User: How can a nanobody grip a site where greasy side chains lie among charged ones, spread across a helix and an exposed strand edge? The target is an acylphosphatase from Methanocorpusculaceae.

Target sequence: MEKTMEILFSGKVQKVGFRAYVRNAASSLGLCGEVENLADGRVRAVVTGDEAVIEKFISLTYNCPRAVIRKISAEDYVFTEFSNFIVKRE

Starting nanobody: QVQLVESGGGLVQAGGSLRLSCAASGYISSILAMGWFRQAPGKEREGVAAMFMIDGQTLYADSVKGRFTISRDKGKNTVYLQMDSLKPEDTATYYCAALQEIRKGVWEFQWGQGTQVTVSS

A model of the two together, with the target as the first chain:
């Protein structure tokens, strides 16, 4: 069953290639959604897919070479369909 | 939360080998990934190798592919980093790290104290 999750990453996660890494990791697992930097220094992803696949995606973020993640949180989000996985820019 | 202790660092000549160990103890449940980061003086900490606990998949930084191998002890909570064909640029403090779900929907990185690896030319 597909669901949508809002995922927040804290730590050294901006200006280290993390959003691109997240897009590539999500795409490699067939997940769709979006990722963006927040003004407070966190990274926010909204991801739609199977719950087990989303958990694998979370584990893959461990391996971003230049990021130093401190904390990841995920919460249920309103179900949202995406056609791909994009990096949002502001 | 898990406690991580690294060992196996030291001084080695270029072209040599070392094996690092990371023993996990304390609360060892709900670990999604374990692996290794390194930090050279004046440089930022970088990921080296990771092992994902649910399926055993491994990933490596491009700079160490083909030279470093992450593995785990069967039935024990220890991961290893076999480092072959060492180069002076591999000199760094190596840290074991684990991504652990500390409560539903929340994961935190847990870090060891670090072990020094020095590769002389």
């Amino acid at each position: 069953m597909e669901k949508t999750m809002e995922i927040l990453f804290s730590g050294k996660v901006q200006k280290v290639g993390f959003r691109a890494y997240v897009r590539n990791a999500a795409s490699s697992l067939g997940l769709c959604g979006e990722v963006e930097n927040l003004a407070d220094g966190r990274v926010r992803a909204v991801v739609t897919g199977d719950e087990a696949v989303i958990e694998k995606f979370i584990s893959l973020t461990y391996n971003c070479p230049r990021a130093v993640i401190r904390k990841i949180s995920a919460e249920d989000y309103v179900f949202t369909e995406f056609s791909n996985f994009i990096v949002k820019r502001e | 939360q898990v406690q991580l202790v690294e060992s196996g660092g030291g001084l080695v000549q270029a072209g040599g080998s070392l094996r690092l160990s990371c023993a996990a103890s304390g609360y060892i449940s709900s670990i999604l990934a374990m692996g290794w980061f390194r930090q050279a003086p004046g440089k930022e900490r970088e990921g080296v190798a990771a092992m994902f606990m649910i399926d055993g998949q491994t990933l490596y930084a491009d700079s160490v592919k083909g030279r470093f191998t992450i593995s785990r002890d069967k039935g024990k909570n220890t991961v290893y980093l076999q480092m072959d064909s060492l180069k002076p640029e591999d000199t760094a403090t190596y840290y074991c790290a684990a991504l652990q779900e500390i409560r539903k929907g929340v994961w935190e990185f847990q870090w060891g104290q670090g072990t020094q690896v020095t590769v002389s030319s």

Reply: It has to cover nonpolar surface without stranding charges or hydrogen-bonding groups away from water. All structures and binding outcomes here come from a prediction model, not from measurement. Numbering runs sequentially along each chain, not by an antibody scheme, and every swap is in the nanobody.

User: What happens with isoleucine in place of Phe52 and leucine in place of Glu108?

Reply: Predicted affinity is higher, making this the best design so far. In CDR2, Ile52 keeps the ring's contacts with the target's Ser59 and Leu60 and adds Lys56. In CDR3, Leu108 lies against target Lys71, as glutamate did. Both may suit the greasy stems of lysines, though neither swap can be credited alone.

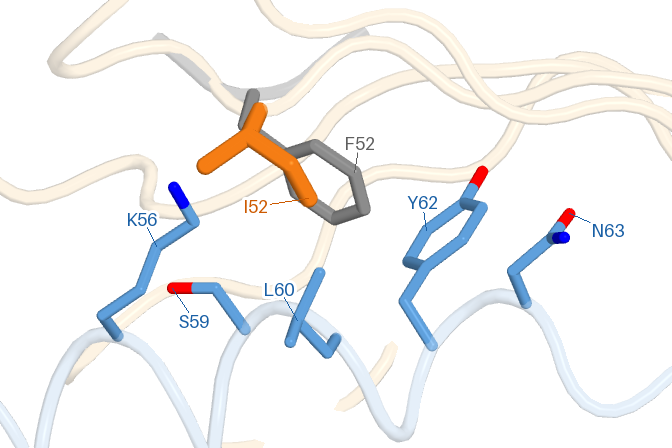
Isoleucine in place of Phe52 near target Lys56, Ser59 and Leu60, with the old side chain gray, the new orange and target residues blue. In every panel, a dashed line is a polar contact in that particular model; only those that persist from model to model count as bonds in the text.

User: From there, phenylalanine in place of Gln57 and isoleucine in place of Leu108?

Reply: This design scores far below the best so far. Position 57 in CDR2 trades a hydrogen bond to target Lys56 for contact with Leu60, while Ile108 still meets Lys71. The lost bond is a plausible cost.

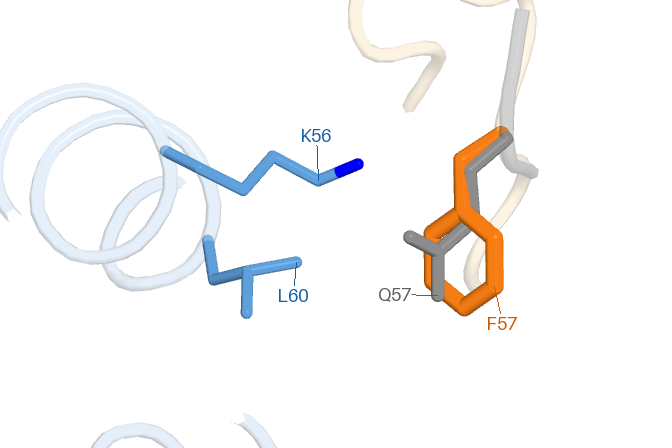
Phenylalanine in place of Gln57, with target Lys56 and Leu60.

User: Glycine in place of Ala33, with leucine in place of Ala98?

Reply: The pair is computed to be very unfavorable. Without its methyl group, position 33 in CDR1 only grazes target Tyr62. Position 98 hardly reaches that ring before or after, and the binder's Ala97 stops resting against it.

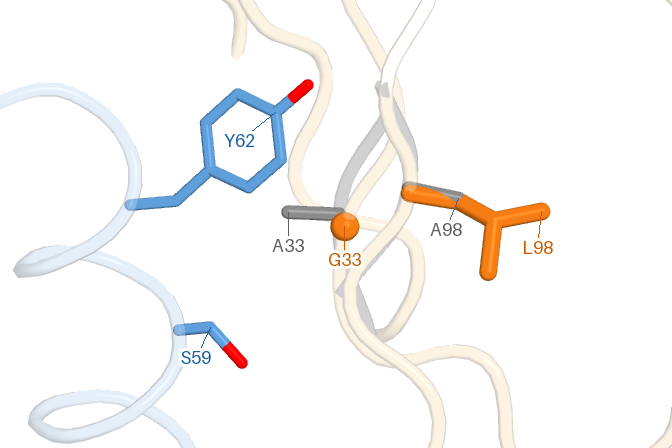
Glycine in place of Ala33 and leucine in place of Ala98, with target Ser59 and Tyr62.

User: How about phenylalanine in place of Gly35 and serine in place of Leu59?

Reply: By the model, binding is far less likely, and no reliable complex emerges. Gly35 had a backbone hydrogen bond to target Tyr62, and Leu59 touched target Asn63. A ring replacing glycine may crowd Tyr62, but that is inference.

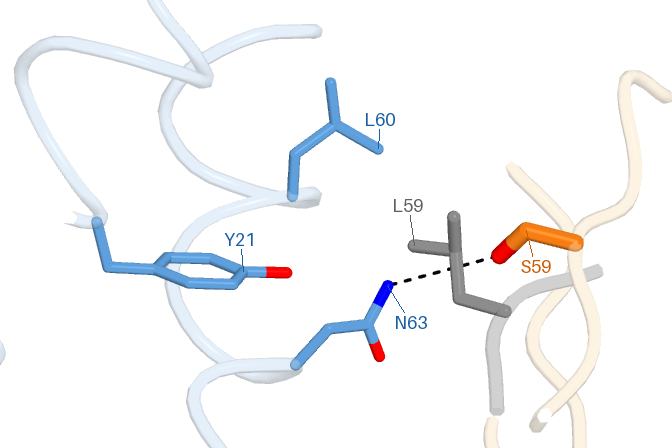
Serine in place of Leu59, with target Tyr21, Leu60 and Asn63.

User: Tyrosine in place of both Trp107 and Phe109?

Reply: That design underperforms in silico. Both CDR3 residues keep their backbone hydrogen bonds to the target strand, at Ile72 and Arg70 respectively. Tyr107 still covers target Ile58 and Ile72 but loses Ala74, while Tyr109 brings a hydroxyl to the ring contacting Tyr62 and Ile69.

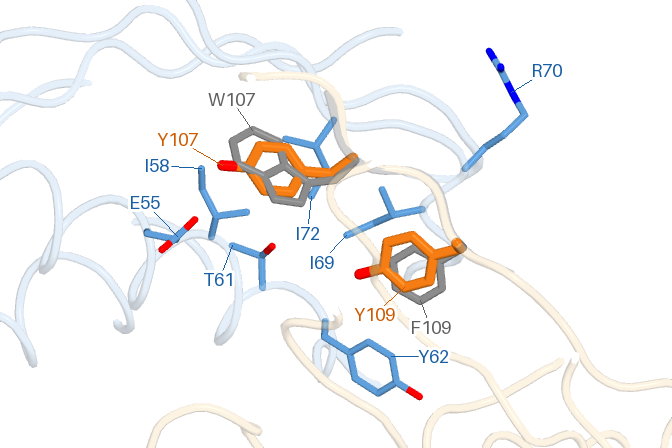
Tyrosine in place of Trp107 and Phe109, with target Ile58, Tyr62, Ile69 and Ile72.

User: Aspartate in place of Gly35, plus serine in place of Leu99?

Reply: Predicted affinity is far lower, and the model cannot place the nanobody with confidence. Leu99 in CDR3 had bridged target Tyr62 and Ile72. Removing that nonpolar cover while putting a charge beside Tyr62 probably suits the patch poorly.

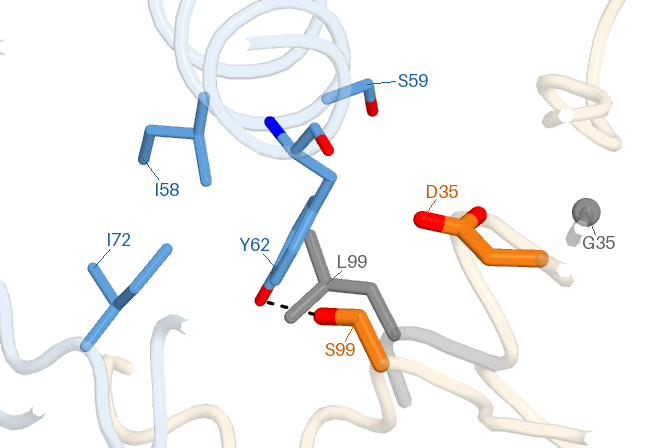
Serine in place of Leu99 and aspartate in place of Gly35, with target Tyr62 and Ile72.

User: What does tyrosine in place of Asp55 do alone?

Reply: It scores far below the best design so far. A CDR2 salt bridge to target Lys56 becomes mere contact, and the binder's Ile52 loses touch with that lysine. Charge pairing seems to matter here.

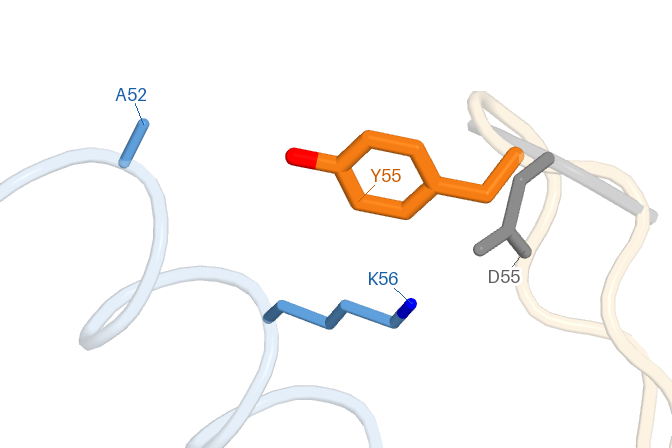
Tyrosine in place of Asp55, with target Ala52 and Lys56.

User: Valine in place of Ala33, with tyrosine in place of Trp107?

Reply: This design outperforms the best so far in silico, and both swaps carry forward. Val33 reaches target Ser59 as well as Tyr62, perhaps filling space that alanine left. Tyr107 again loses target Ala74 but holds Ile58 and Ile72. Valine may supply the gain, though it is not isolated.

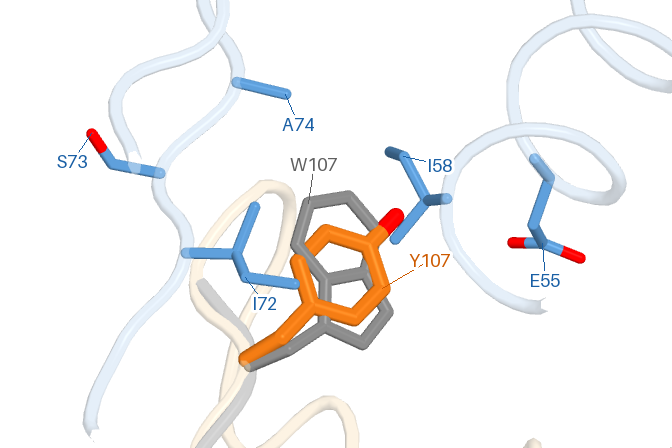
Tyrosine in place of Trp107, with target Ile58, Ile72 and Ala74.

User: Isoleucine in place of Ala97?

Reply: Binding becomes much less likely, by the model. Ala97, in CDR3, touched target Tyr62 and hydrogen-bonded to it through the backbone, whereas isoleucine makes no lasting contact. The binder's Gly35 and Leu99 also lose Tyr62, and Gly47 loses its bond to target Pro65, suggesting that extra bulk pries the interface apart.

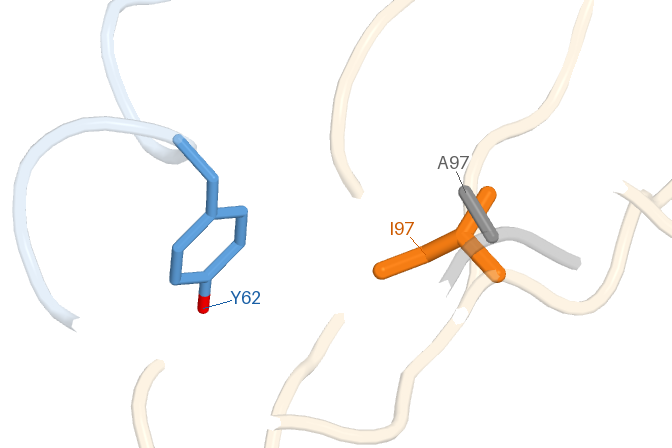
Isoleucine in place of Ala97, with target Tyr62.

User: Glutamate in place of Leu108 and lysine in place of Phe109?

Reply: Predicted affinity drops. Glu108 still meets target Lys71. Lys109 keeps the backbone bond to target Arg70 and touches Tyr62 and Ile69, but no longer nestles against Arg70. Like charges may be responsible, especially as the binder's Arg103 also ends up near Lys71.

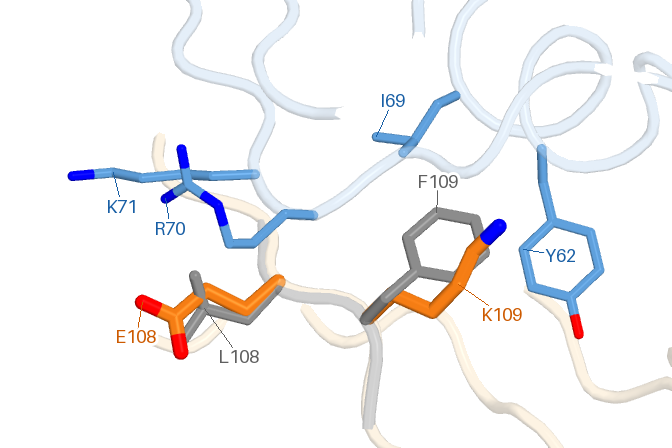
Lysine in place of Phe109 and glutamate in place of Leu108, with target Tyr62, Ile69, Arg70 and Lys71.

User: And tyrosine in place of Phe109 by itself?

Reply: The swap is computed to be strongly unfavorable. Close contact with target Arg70 goes, although the backbone bond and the contacts with Tyr62 and Ile69 remain. That small change hardly explains the drop; perhaps the hydroxyl is shielded from water without a partner.

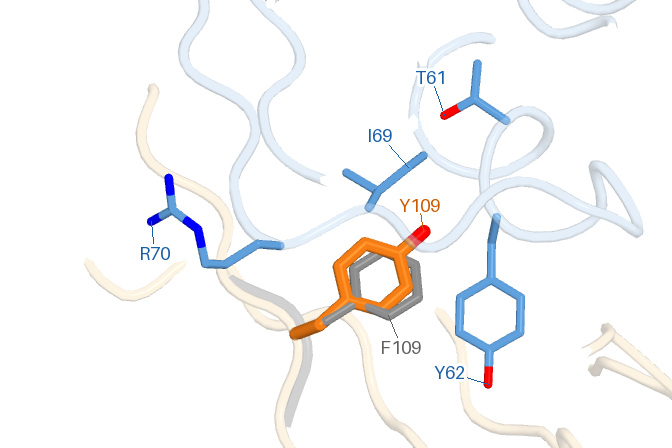
Tyrosine in place of Phe109, with target Tyr62, Ile69 and Arg70.

User: Glycine in place of Val33 and tyrosine in place of Ile52?

Reply: Together they underperform badly in silico. Tyr52 keeps isoleucine's contacts and adds a hydrogen bond to target Glu55, but Gly33 loses Ser59 and only brushes Tyr62. The binder's Ala97 also lets go of Tyr62 as Met34 bonds to it, hinting that the ring is seated differently.

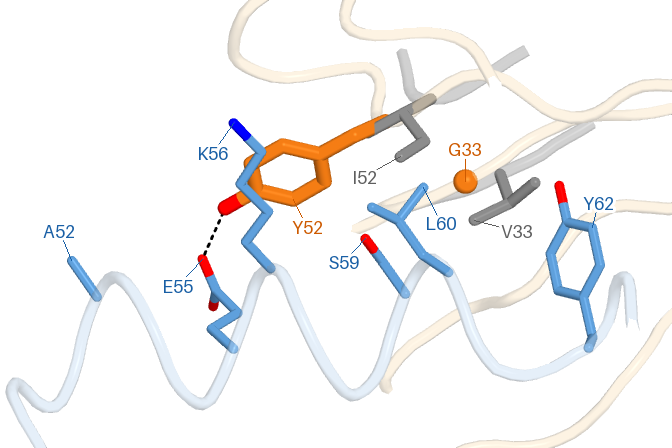
Tyrosine in place of Ile52 and glycine in place of Val33, with target Glu55, Lys56, Ser59 and Tyr62.

User: Tryptophan in place of Asp55, with valine in place of Leu108?

Reply: This scores below the best design so far. Trp55 touches target Lys56 but cannot form the salt bridge, and the shorter Val108 scarcely reaches Lys71. Either loss could contribute.

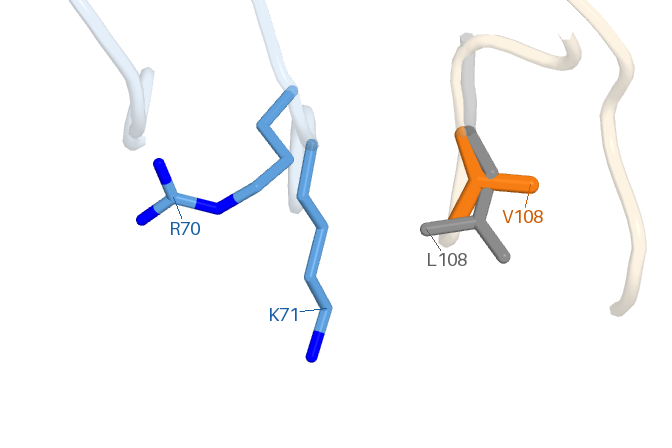
Valine in place of Leu108, with target Arg70 and Lys71.

User: Tryptophan in place of Ala97 and serine in place of Gly105?

Reply: Predicted affinity falls steeply. Ser105 in CDR3 keeps the backbone bond to target Ala74 and adds another hydrogen bond there. Trp97 touches target Tyr62, but the ring loses its bonds to binder positions 35 and 97 and its contact with Phe37. Crowding again seems likely.

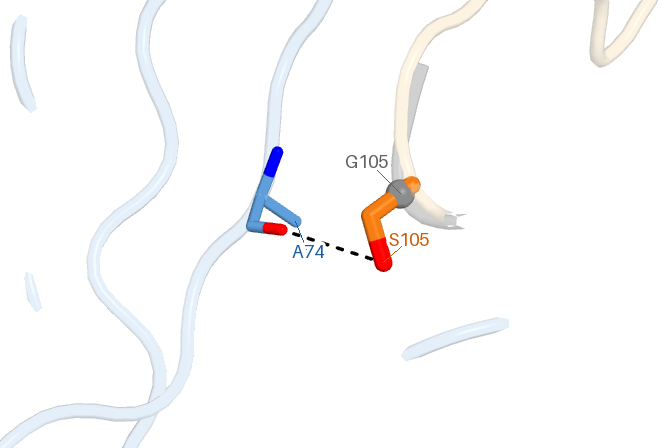
Serine in place of Gly105, with target Ala74.

User: Tyrosine in place of Lys104?

Reply: Predicted affinity is about unchanged, so lysine stays. Its salt bridge from CDR3 to target Glu51 becomes a hydrogen bond, which apparently serves about as well.

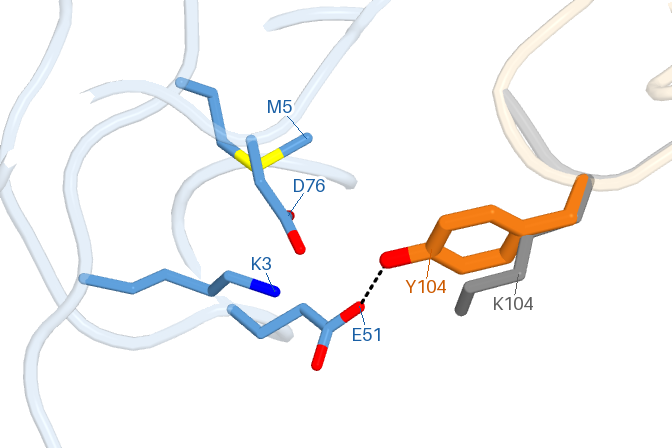
Tyrosine in place of Lys104, with target Glu51.

User: Glutamine in place of Leu59?

Reply: It scores level with the best design so far and is not kept. This CDR2 position still touches target Asn63, now also contacting Leu60 and hydrogen-bonding to its backbone and to Tyr21. The cost of pulling an amide out of water may offset those bonds.

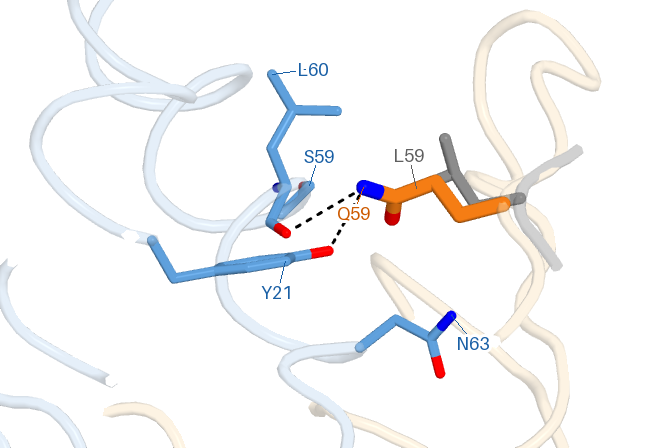
Glutamine in place of Leu59, with target Tyr21, Leu60 and Asn63.

User: Methionine in place of Phe109?

Reply: The model finds this more likely to bind, so it becomes the best design so far. Met109 retains phenylalanine's contacts with target Tyr62, Ile69 and Arg70, including the backbone bond, while the binder's Ala97 stays bonded to Tyr62 but no longer presses against it. No added contact explains the gain; a flexible nonpolar chain may simply fit better.

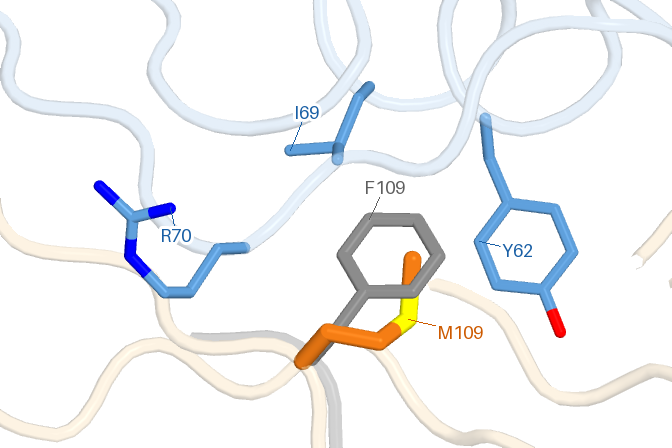
Methionine in place of Phe109, with target Tyr62, Ile69 and Arg70.

User: Glutamine in place of Val33 and valine in place of Tyr107?

Reply: The design scores far lower, with no dependable binding arrangement. Val33 had covered target Ser59 and Tyr62, and Tyr107 had covered Ile58 and Ile72. Glutamine may be too long and polar for the first spot, or valine too short for the second.

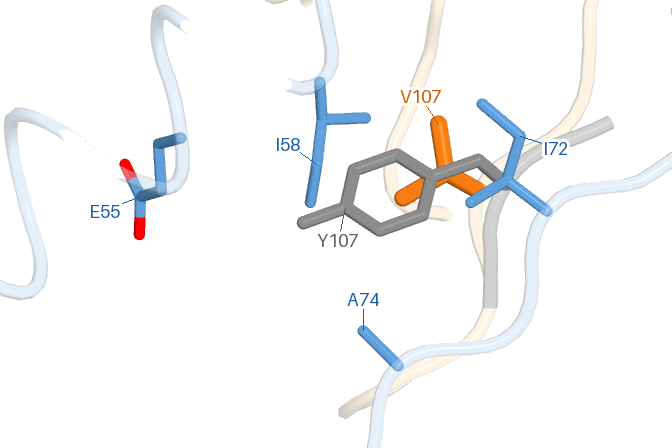
Valine in place of Tyr107, with target Ile58, Ile72 and Ala74.

User: Histidine in place of Ala97 and isoleucine in place of Leu99?

Reply: These swaps are computed to be highly unfavorable. His97 touches and hydrogen-bonds to target Tyr62, but the backbone bonds from binder positions 35 and 97 disappear. Ile99 keeps Tyr62 and loses Ile72. Every larger residue tried at 97 costs the Gly35 bond, suggesting little spare room.

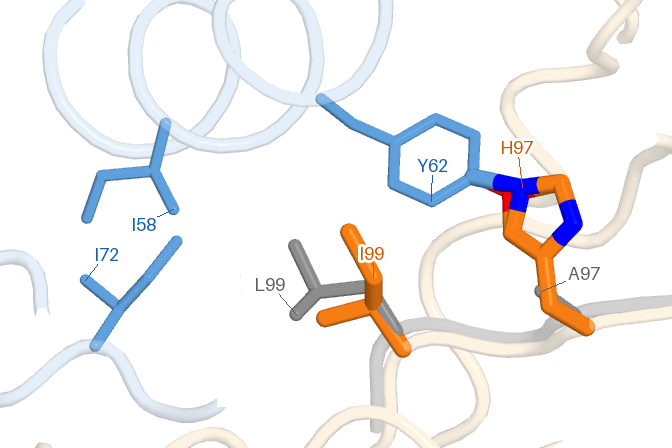
Isoleucine in place of Leu99 and histidine in place of Ala97, with target Tyr62 and Ile72.

User: Which design is best overall, and what does this target want?

Reply: The best carries Val33, Ile52, Tyr107, Leu108 and Met109. Its predicted affinity is far above the start's, and its interface is modelled confidently.

Final nanobody: QVQLVESGGGLVQAGGSLRLSCAASGYISSILVMGWFRQAPGKEREGVAAMIMIDGQTLYADSVKGRFTISRDKGKNTVYLQMDSLKPEDTATYYCAALQEIRKGVYLMQWGQGTQVTVSS

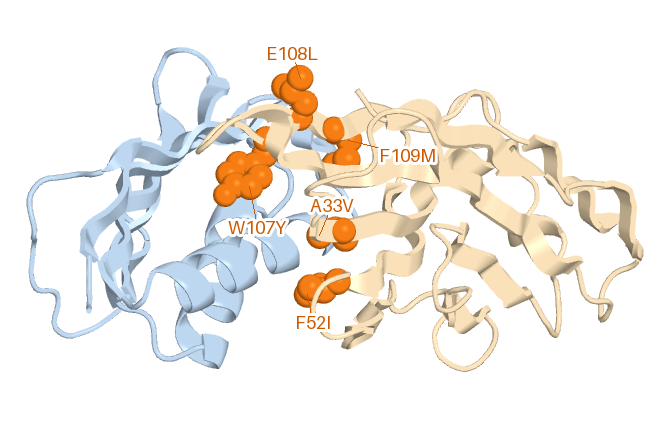
The final complex, target pale blue and nanobody pale orange, with side chains that differ from the start as orange spheres.

The predictions favor a snug pocket for target Tyr62, with the binder's Gly35 and Ala97 staying small to offer backbone hydrogen bonds, and nonpolar Val33, Leu99 and Met109 around the ring. They favor CDR3 pairing with the target strand at Arg70, Ile72 and Ala74, an aromatic residue at 107 over Ile58 and Ile72, and leucine at 108 against Lys71. Target Lys56 is best served by the binder's acidic Asp55 and polar Gln57, with Ile52 alongside. Binder positions 59 and 104 each tolerate an alternative.

Several of these preferences rest on paired swaps and are less certain. The clearest things to avoid in the binder, by the model, are bulk at 97, tyrosine at 109 and giving up the salt bridge from Asp55.